Design review: a two-helix minibinder against a Knr4/Smi1-like domain

The target is a Knr4/Smi1-like domain-containing protein from Bacilli.

Target sequence: MWKENLNRVKKIEESYGDKINRGATNDEIAKFTKKIKKDLNIEFPKGYIEILKEINGLDFNGFVLYGVDEELMENRENIEQRVYGAIEYNEIWYDVEENKAYIFLGESNVSWYVYEKKTKLYWELDNPSGSEMYSFKKFSELFDKMLNDSLL

Starting binder sequence: MSERITKREADELRRAFRDIKLEQMRAIIDAFKSSDVPDADERIKAAFQALNEGERAFDEILQERLR

Modelled complex:
């Protein structure tokens, strides 16, 4: 279960004197959703948004969950970890036309974590080839696998 | 002098490398779009793949150095 694994990550971070980020607020989510629709004409999948309400981005052992871009956040100076912005990264990825089949939600040095627009499936893609490795119906399942991988 | 690094040091280096990679990706996009080269998308993709392979190699070095 992803919440159990996230708690393990949290305790490891706390043992080093660090904290994981707070969840995004409803106002931050509204700005985030509006901006990506305006800039890239996409909508973030609901499962990803629900997890962002629990934790706005994560960077643990090189495993990254993208979050609400920092310029859209309330009280940016109080962010525990740097947030790698989902809008910013999707803008970069979308300069390669084939990447527009996906919405990019996170990454590691070996994987991209994405949502496929046509099938509504979540994928772990090989970074950098883009080969589809594992599929999931729920973002929570993809996120749980990412967390498991980050824990060793 | 020890070659080992702490998790916090590895995290900081990994984040710094990722920031540099982002700057390089933006520069690559600008260069290929301003030059009107054929197959710009394919060339951008190849350049991004090279940057990502470099990041993987860097992370492997960090993992070897963890305490």
């Amino acid at each position: 279960m992803w919440k159990e694994n996230l708690n393990r990550v949290k305790k490891i971070e706390e043992s080093y004197g660090d904290k994981i980020n707070r969840g995004a607020t409803n106002d931050e989510i509204a700005k985030f959703t509006k901006k990506i629709k305006k800039d890239l004409n996409i909508e973030f999948p609901k499962g990803y948004i629900e997890i962002l309400k629990e934790i706005n981005g994560l960077d643990f052992n090189g495993f990254v969950l993208y979050g609400v871009d920092e310029e859209l956040m309330e009280n940016r100076e109080n962010i525990e970890q740097r947030v790698y912005g989902a809008i910013e990264y999707n803008e970069i990825w979308y300069d390669v036309e084939e990447n527009k089949a996906y919405i990019f939600l996170g990454e590691s040095n070996v994987s991209w974590y994405v949502y496929e627009k046509k099938t509504k499936l979540y994928w772990e893609l090989d970074n950098p080839s883009g080969s589809e490795m594992y599929s999931f119906k729920k973002f929570s399942e993809l996120f749980d696998k990412m967390l498991n991988d980050s824990l060793l | 002098m020890s070659e080992r690094i702490t998790k916090r040091e590895a995290d900081e280096l990994r984040r710094a490398f990722r920031d540099i990679k982002l700057e390089q990706m933006r520069a690559i996009i600008d260069a290929f779009k301003s030059s009107d080269v054929p197959d710009a998308d394919e060339r951008i993709k190849a350049a991004f793949q090279a940057l990502n392979e470099g990041e993987r190699a860097f992370d492997e070095i960090l993992q070897e150095r963890l305490r």

Every structure and every binding change below was computed by modelling the interface; nothing was measured.

1. The first mutant combined R14N and R15E, both on helix 1 of the binder. In this binder, the pair was predicted not to alter binding relative to the template, meaning the best design so far, here the starting one. R14 had packed against target loop residues N61 and G62, while R15 had packed on strand residue D59 and formed a salt bridge with it. N14 made no steady contact, and E15 came only marginally near R82 and Y84. Elsewhere, R18 gained an H-bond to Y84, which may have helped offset the lost contacts. The template was unchanged.

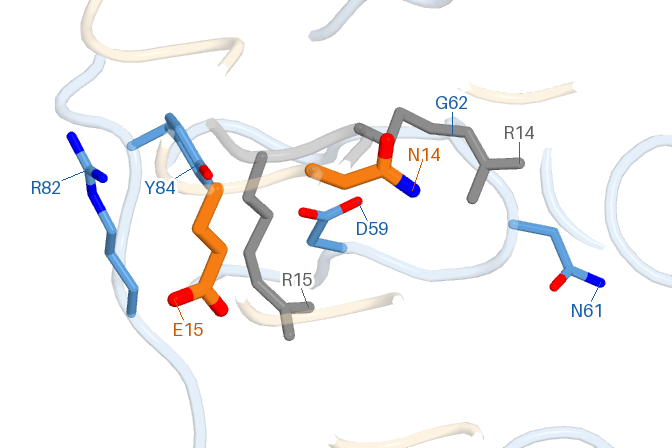
Close-up of R14N and R15E, with the old side chains in gray, the new ones in orange and target residues D59, N61, G62, R82 and Y84 in blue. In every panel, a dashed line is a polar contact in that particular model; a bond that most other predictions lack is treated as absent in the text.

2. The next mutant paired K7Q, near the start of helix 1, with Q49E on helix 2. Against the target, it was predicted to perform on par with the template, which stayed in place. K7 had formed a salt bridge with E13 and packed on Y16 and F60; Q7 instead packed on N61 and H-bonded to it. E49 still packed on P128 but lost the H-bond that Q49 had made to that residue's backbone. The new polar contact at N61 may have made up for the lost charge pair at E13, though the two mutations were not separated.

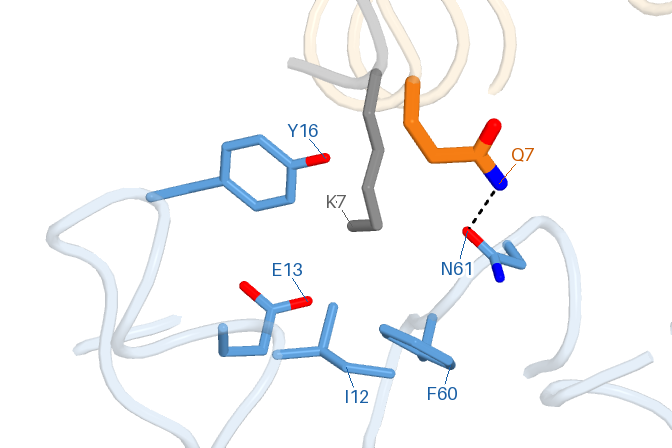
Close-up of K7Q, with target residues I12, E13, Y16, F60 and N61.

3. L22E placed an acid in the middle of helix 1. The predicted binding outlook was neutral, and the template did not change. L22 had packed on Y89 and I92, both on a target helix. E22 kept the packing on Y89, added an H-bond to it and formed a salt bridge with R82, but it lost I92 and sat close to E88, a like charge. The likely reading is that new polar contacts balanced the lost hydrophobic one and the repulsion.

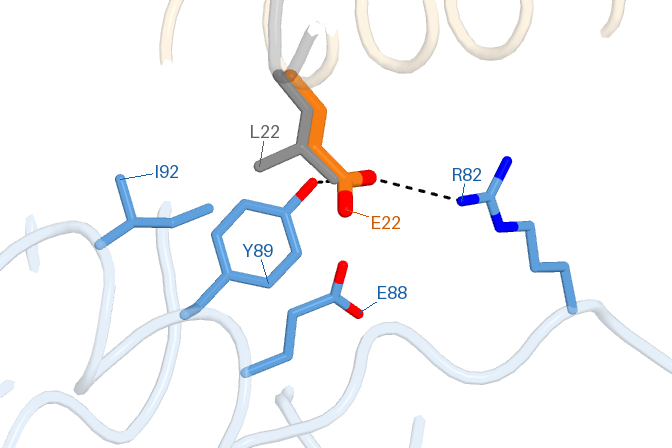
Close-up of L22E, with target residues R82, E88, Y89 and I92.

4. R18G removed a long, charged side chain from the centre of helix 1. Predicted affinity decreased relative to the template, so the mutation was not kept. R18 had formed salt bridges with D59 and E107, H-bonded to the backbone of G62, and packed on V64 and Y84. G18 made no steady contact at all. Glycine has no side chain to replace any of this, and the probable cost was leaving two target acids without their positive partner.

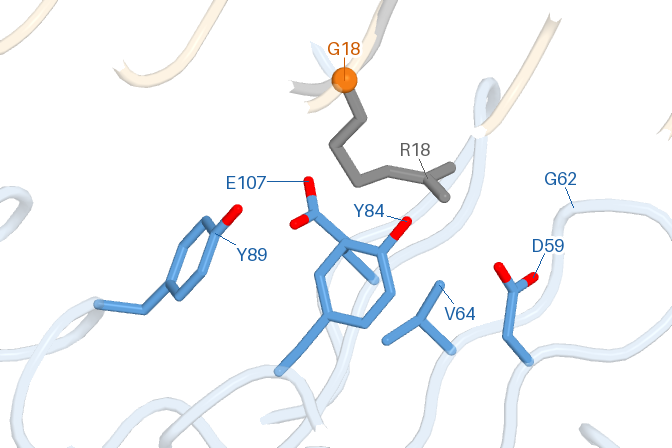
Close-up of R18G, with target residues D59, G62, V64, Y84, Y89 and E107.

5. This mutant carried K33R, toward the end of helix 1, and K45E on helix 2. My read on the prediction is no real difference, and the template stood. R33 kept the salt bridge with D95 and added an H-bond to that residue's backbone. E45 still packed on V96, but it exchanged a salt bridge with E98 for a like charge nearby. N52 also lost its contacts with N127. The gain at 33 may have masked a cost at 45, but the pair cannot show that.

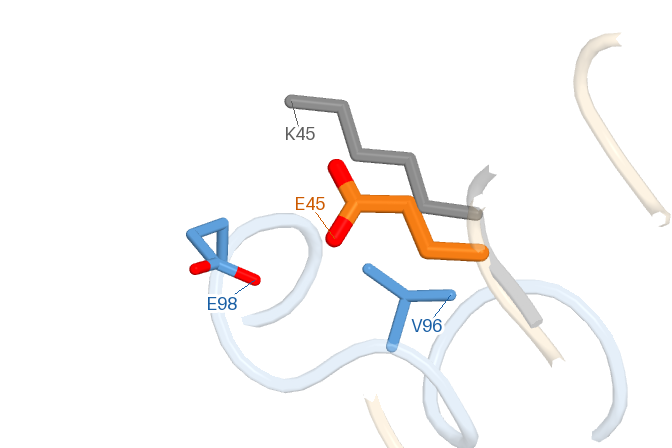
Close-up of K45E, with target residues V96 and E98.

6. N52L swapped a polar side chain on helix 2 for a greasy one. Placed in the template, it shifted predicted binding favorably and by a large margin, so L52 was carried forward. N52 had packed on N127 and H-bonded to it. L52 gave that up and packed on W93, W112 and P128 instead. A hydrophobic side chain suits two tryptophans and a proline better than an amide does, which probably accounts for much of the gain. It came despite the loss of two contacts on helix 1, R14 with G62 and R18 with the backbone of G62.

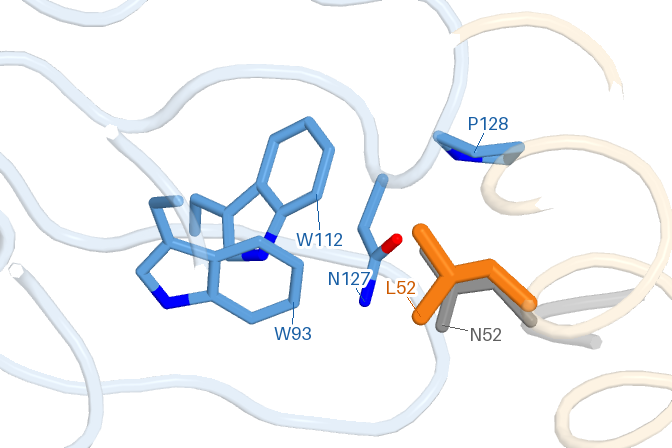
Close-up of N52L, with target residues W93, W112, N127 and P128.

7. R18L returned to the centre of helix 1, now with L52 in the template. In this binder, it was predicted to reduce binding, and R18 was retained. R18 had bridged D59 and E107 and packed on Y84; L18 kept only the packing on Y84. In the same model, L52 lost its contact with W93 and F48 lost its contact with V96. Leucine supplies bulk but no charge, so the missing partner for the two acids is again the likeliest cause.

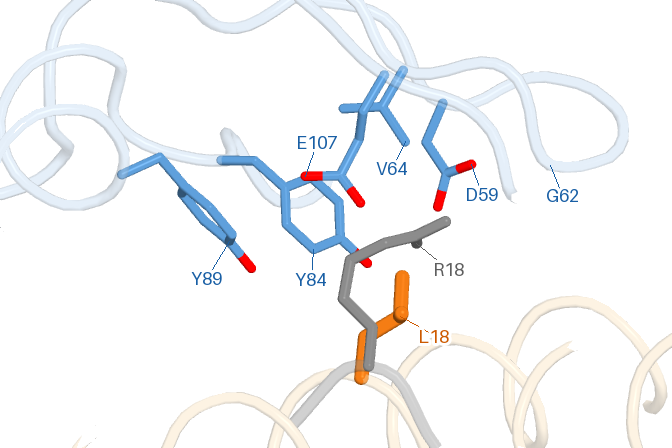
Close-up of R18L, with target residues D59, G62, V64, Y84, Y89 and E107.

8. K21R exchanged one positive side chain on helix 1 for another. Against the target, the mutant was predicted to perform better than the template, and R21 was carried forward. K21 had formed a salt bridge with E107, a strand residue, and R21 formed the same one. The listed contacts therefore do not explain the improvement. One possibility is that arginine's larger charged group suits this acidic spot better.

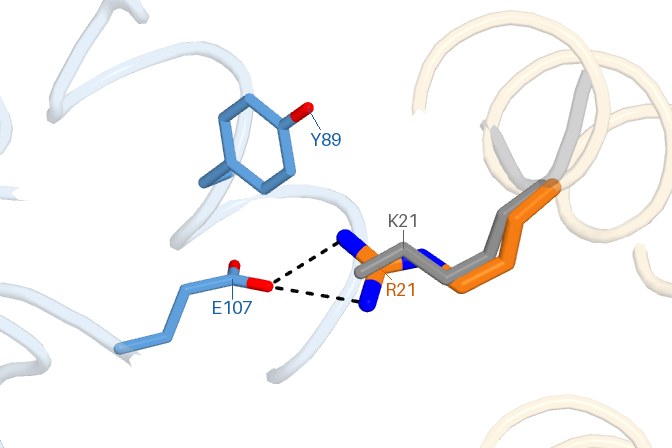
Close-up of K21R, with target residues Y89 and E107.

9. R14N and R26T were made together on helix 1. The predicted binding outlook was negative, and neither was kept. R14 had packed on N61, while N14 only grazed N109. R26 had packed on E88 and formed a salt bridge with it, while T26 barely reached I92. Nearby, K7 left E13, Y16 and F60 for an H-bond to the backbone of L152, and R8 took up a salt bridge with E13 and packing on Y16. With so much moving at once, the contacts do not show which change caused the loss.

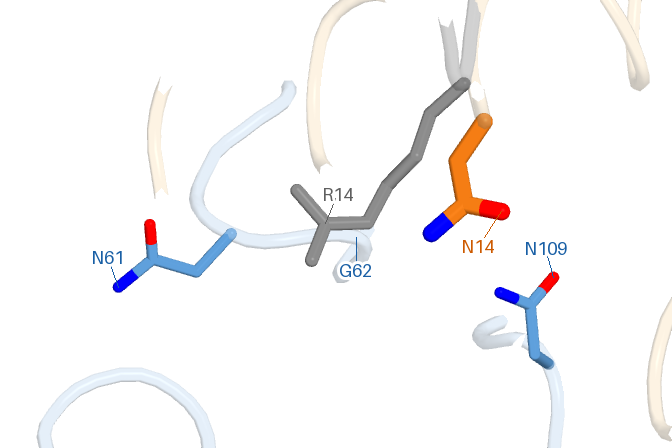
Close-up of R14N, with target residues N61, G62 and N109.

10. K7Y put an aromatic ring near the start of helix 1. Predicted affinity matched that of the template, which was left alone. K7 had formed a salt bridge with E13 and packed on Y16 and F60. Y7 packed on N61 instead, and D11 gained an H-bond to the backbone of N61. These new contacts may have compensated for the lost charge pair, suggesting that this position does not depend on a positive charge.

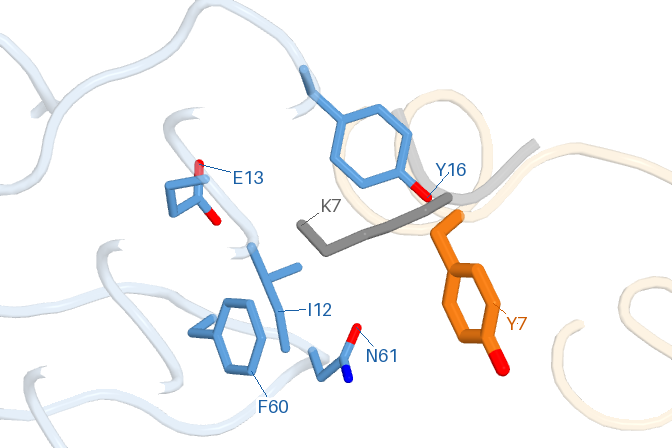
Close-up of K7Y, with target residues I12, E13, Y16, F60 and N61.

11. E55D and R56L changed neighbouring positions on helix 2. My read on the prediction is a large loss in affinity, and both were dropped. R56 had packed on V110, formed a salt bridge with D126 and H-bonded to the backbone of N127; L56 only brushed N109 and V110. E55 had sat close to E107, a like charge, while D55 made only a marginal contact with N109. Leucine cannot pair with D126, so the change at 56 is the likelier source of the damage, though the two were not tested apart.

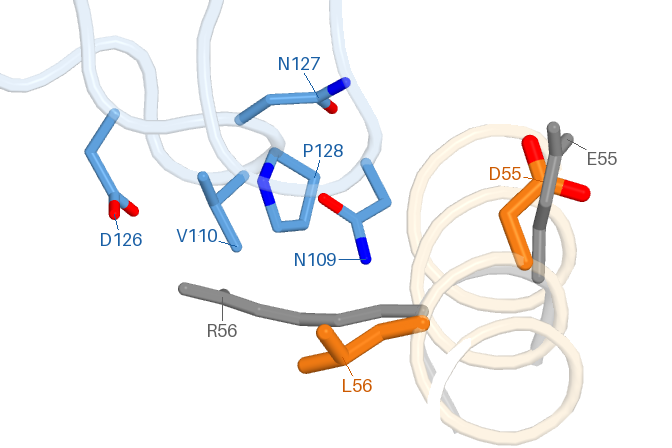
Close-up of E55D and R56L, with target residues N109, V110, D126, N127 and P128.

12. D41E lengthened an acidic side chain at the start of helix 2. Placed in the template, it left predicted binding where it was, and D41 remained. D41 had made only a marginal contact with D95. E41 reached further, packing on V96 and E97 and H-bonding to the backbone of E97, but its negative charge now lay close to that of E97. Repulsion may have cancelled the benefit of the extra contacts.

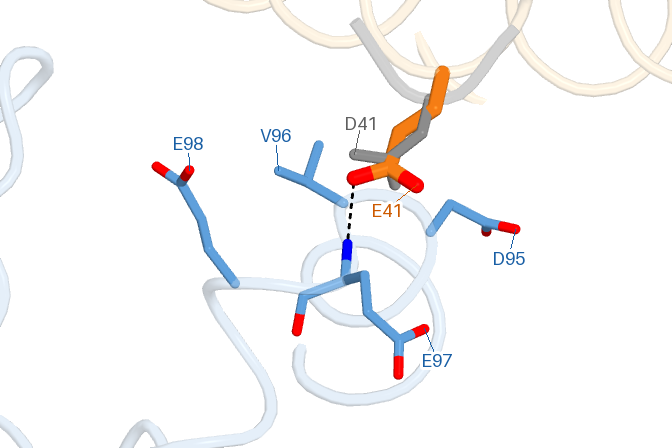
Close-up of D41E, with target residues D95, V96, E97 and E98.

13. Q49M replaced a polar side chain on helix 2 with a hydrophobic one of similar length. In this binder, it was predicted not to alter binding, and Q49 stayed. Both Q49 and M49 packed on P128, a loop residue, and no other contact changed. The unchanged packing fits the unchanged prediction.

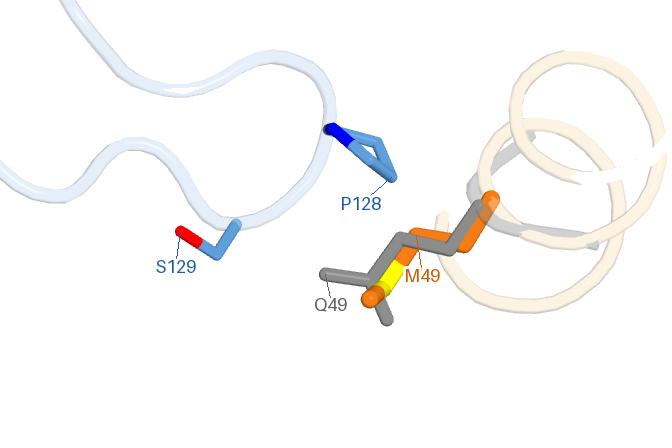
Close-up of Q49M, with target residues P128 and S129.

14. Q49E put a negative charge at the same position. Against the target, the mutant was predicted to perform on par with the template, which again stayed the same. E49 packed on P128 just as Q49 had. Proline carries no charge, so a charged side chain probably gained little from it and lost little.

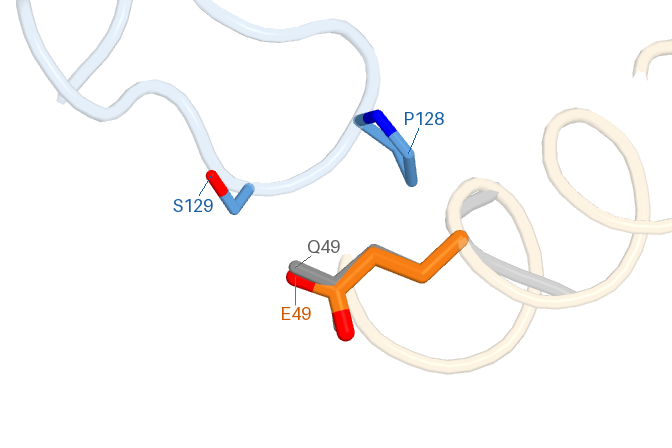
Close-up of Q49E, with target residues P128 and S129.

15. L52T made position 52 on helix 2 smaller and more polar. The predicted binding outlook was negative, and L52 was kept. L52 had packed on W93, W112 and P128; T52 lost all three and packed on N127. R56 also lost its salt bridge with D126 and its packing on V110, while R18, Q49 and R56 each gained an H-bond to target backbone. Those polar gains evidently did not compensate, probably because threonine is too small and polar to replace leucine beside the tryptophans.

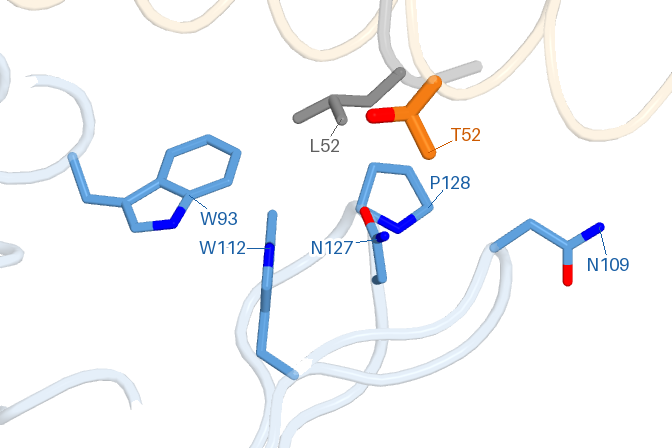
Close-up of L52T, with target residues W93, N109, W112, N127 and P128.

16. R14T and R26N revisited two helix 1 positions with different side chains. Predicted affinity matched that of the template, which did not change. T14 came only marginally near G62 and N109, and N26 barely reached I92, so the salt bridge between R26 and E88 was lost. K7 and R8 rearranged just as they had with R14N and R26T, yet that earlier pair was predicted to be worse. The contacts do not explain the difference, so losing the E88 salt bridge cannot be called decisive.

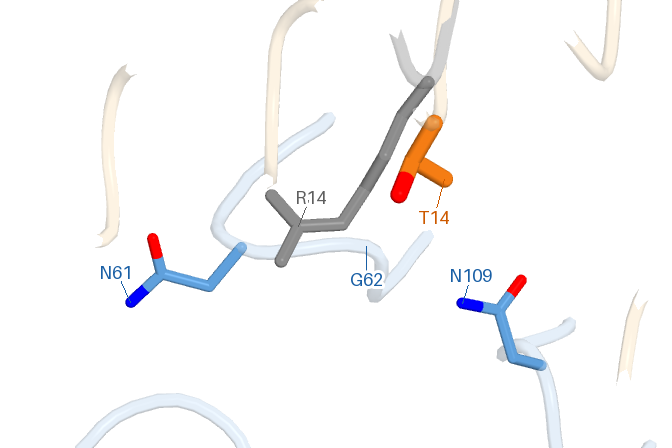
Close-up of R14T, with target residues N61, G62 and N109.

17. R8H shortened a basic side chain near the start of helix 1. My read on the prediction is no real difference, and R8 was retained. R8 had H-bonded to the backbone of Y16 and formed a salt bridge with D18, a loop residue. H8 packed on Y16 and H-bonded to D18. Both side chains thus engaged the same two residues, which may be why little changed.

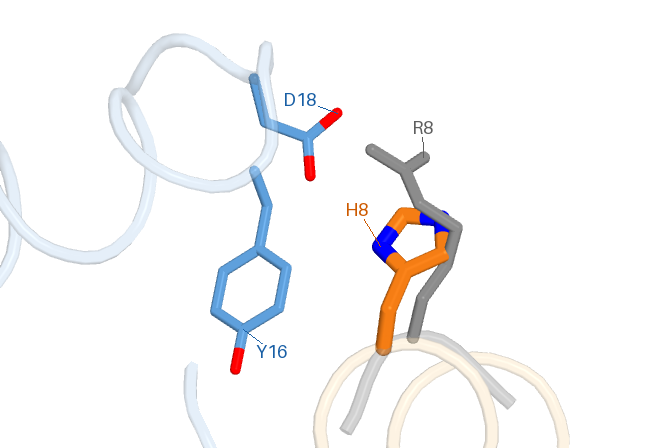
Close-up of R8H, with target residues Y16 and D18.

18. D11N on helix 1 and D41N on helix 2 each replaced an acid with its neutral amide. Placed in the template together, they shifted predicted binding favorably, and both were carried forward. D11 had sat close to E13, a like charge; N11 H-bonded to D59 and to the backbone of G62, and packed on N61. D41 had barely touched D95; N41 packed on E97 and H-bonded to its backbone and to E98. K7 gave up E13, Y16 and F60 for the backbone of L152. Removing negative charge near target acids is a plausible reason, but the share of each mutation is unknown.

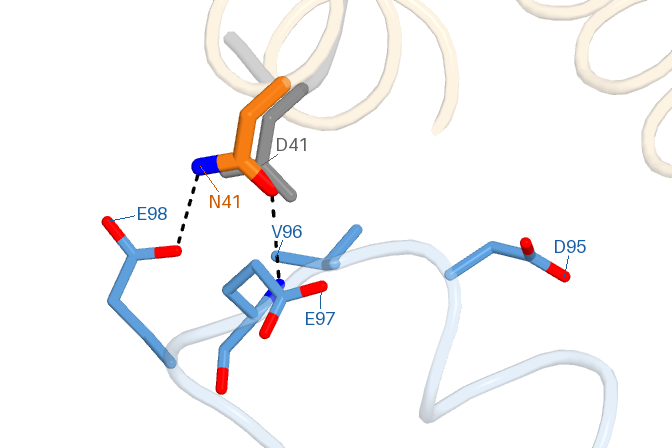
Close-up of D41N, with target residues D95, V96, E97 and E98.

The overall best was this last mutant, carrying D11N, K21R, D41N and N52L. It was predicted to bind far better than the starting design.

Final binder sequence: MSERITKREANELRRAFRDIRLEQMRAIIDAFKSSDVPDANERIKAAFQALLEGERAFDEILQERLR

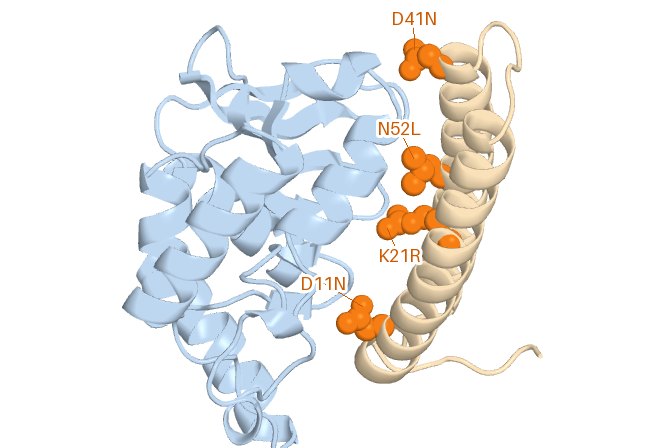
The whole final complex, with the target in pale blue, the binder in pale orange and the side chains that differ from the start as orange spheres.

What this target wants from a binder, as far as the predictions go, is positive charge facing its acids and a hydrophobic side chain against its tryptophans. They favor leucine at position 52, where W93, W112 and P128 meet the binder; asparagine and threonine both did worse there. They favor arginine at 18, opposite D59 and E107, since neither glycine nor leucine could replace it. Arginine was also preferred over lysine at 21, facing E107. Arginine at 56, near D126, looks important, but it was only tested alongside a change at 55.

Neutral, polar asparagines at 11 and 41 were favored over aspartates near the target's acids, with the credit shared between them. Lengthening the acid at 41 brought no gain. Positions 7, 8, 22 and 49 look tolerant: the single changes tried there made no real difference. Positions 14, 15, 26, 33 and 45 were only changed in pairs, so their individual needs remain open. The main things to avoid are losing the positive charge at 18 and putting a small or polar side chain at 52.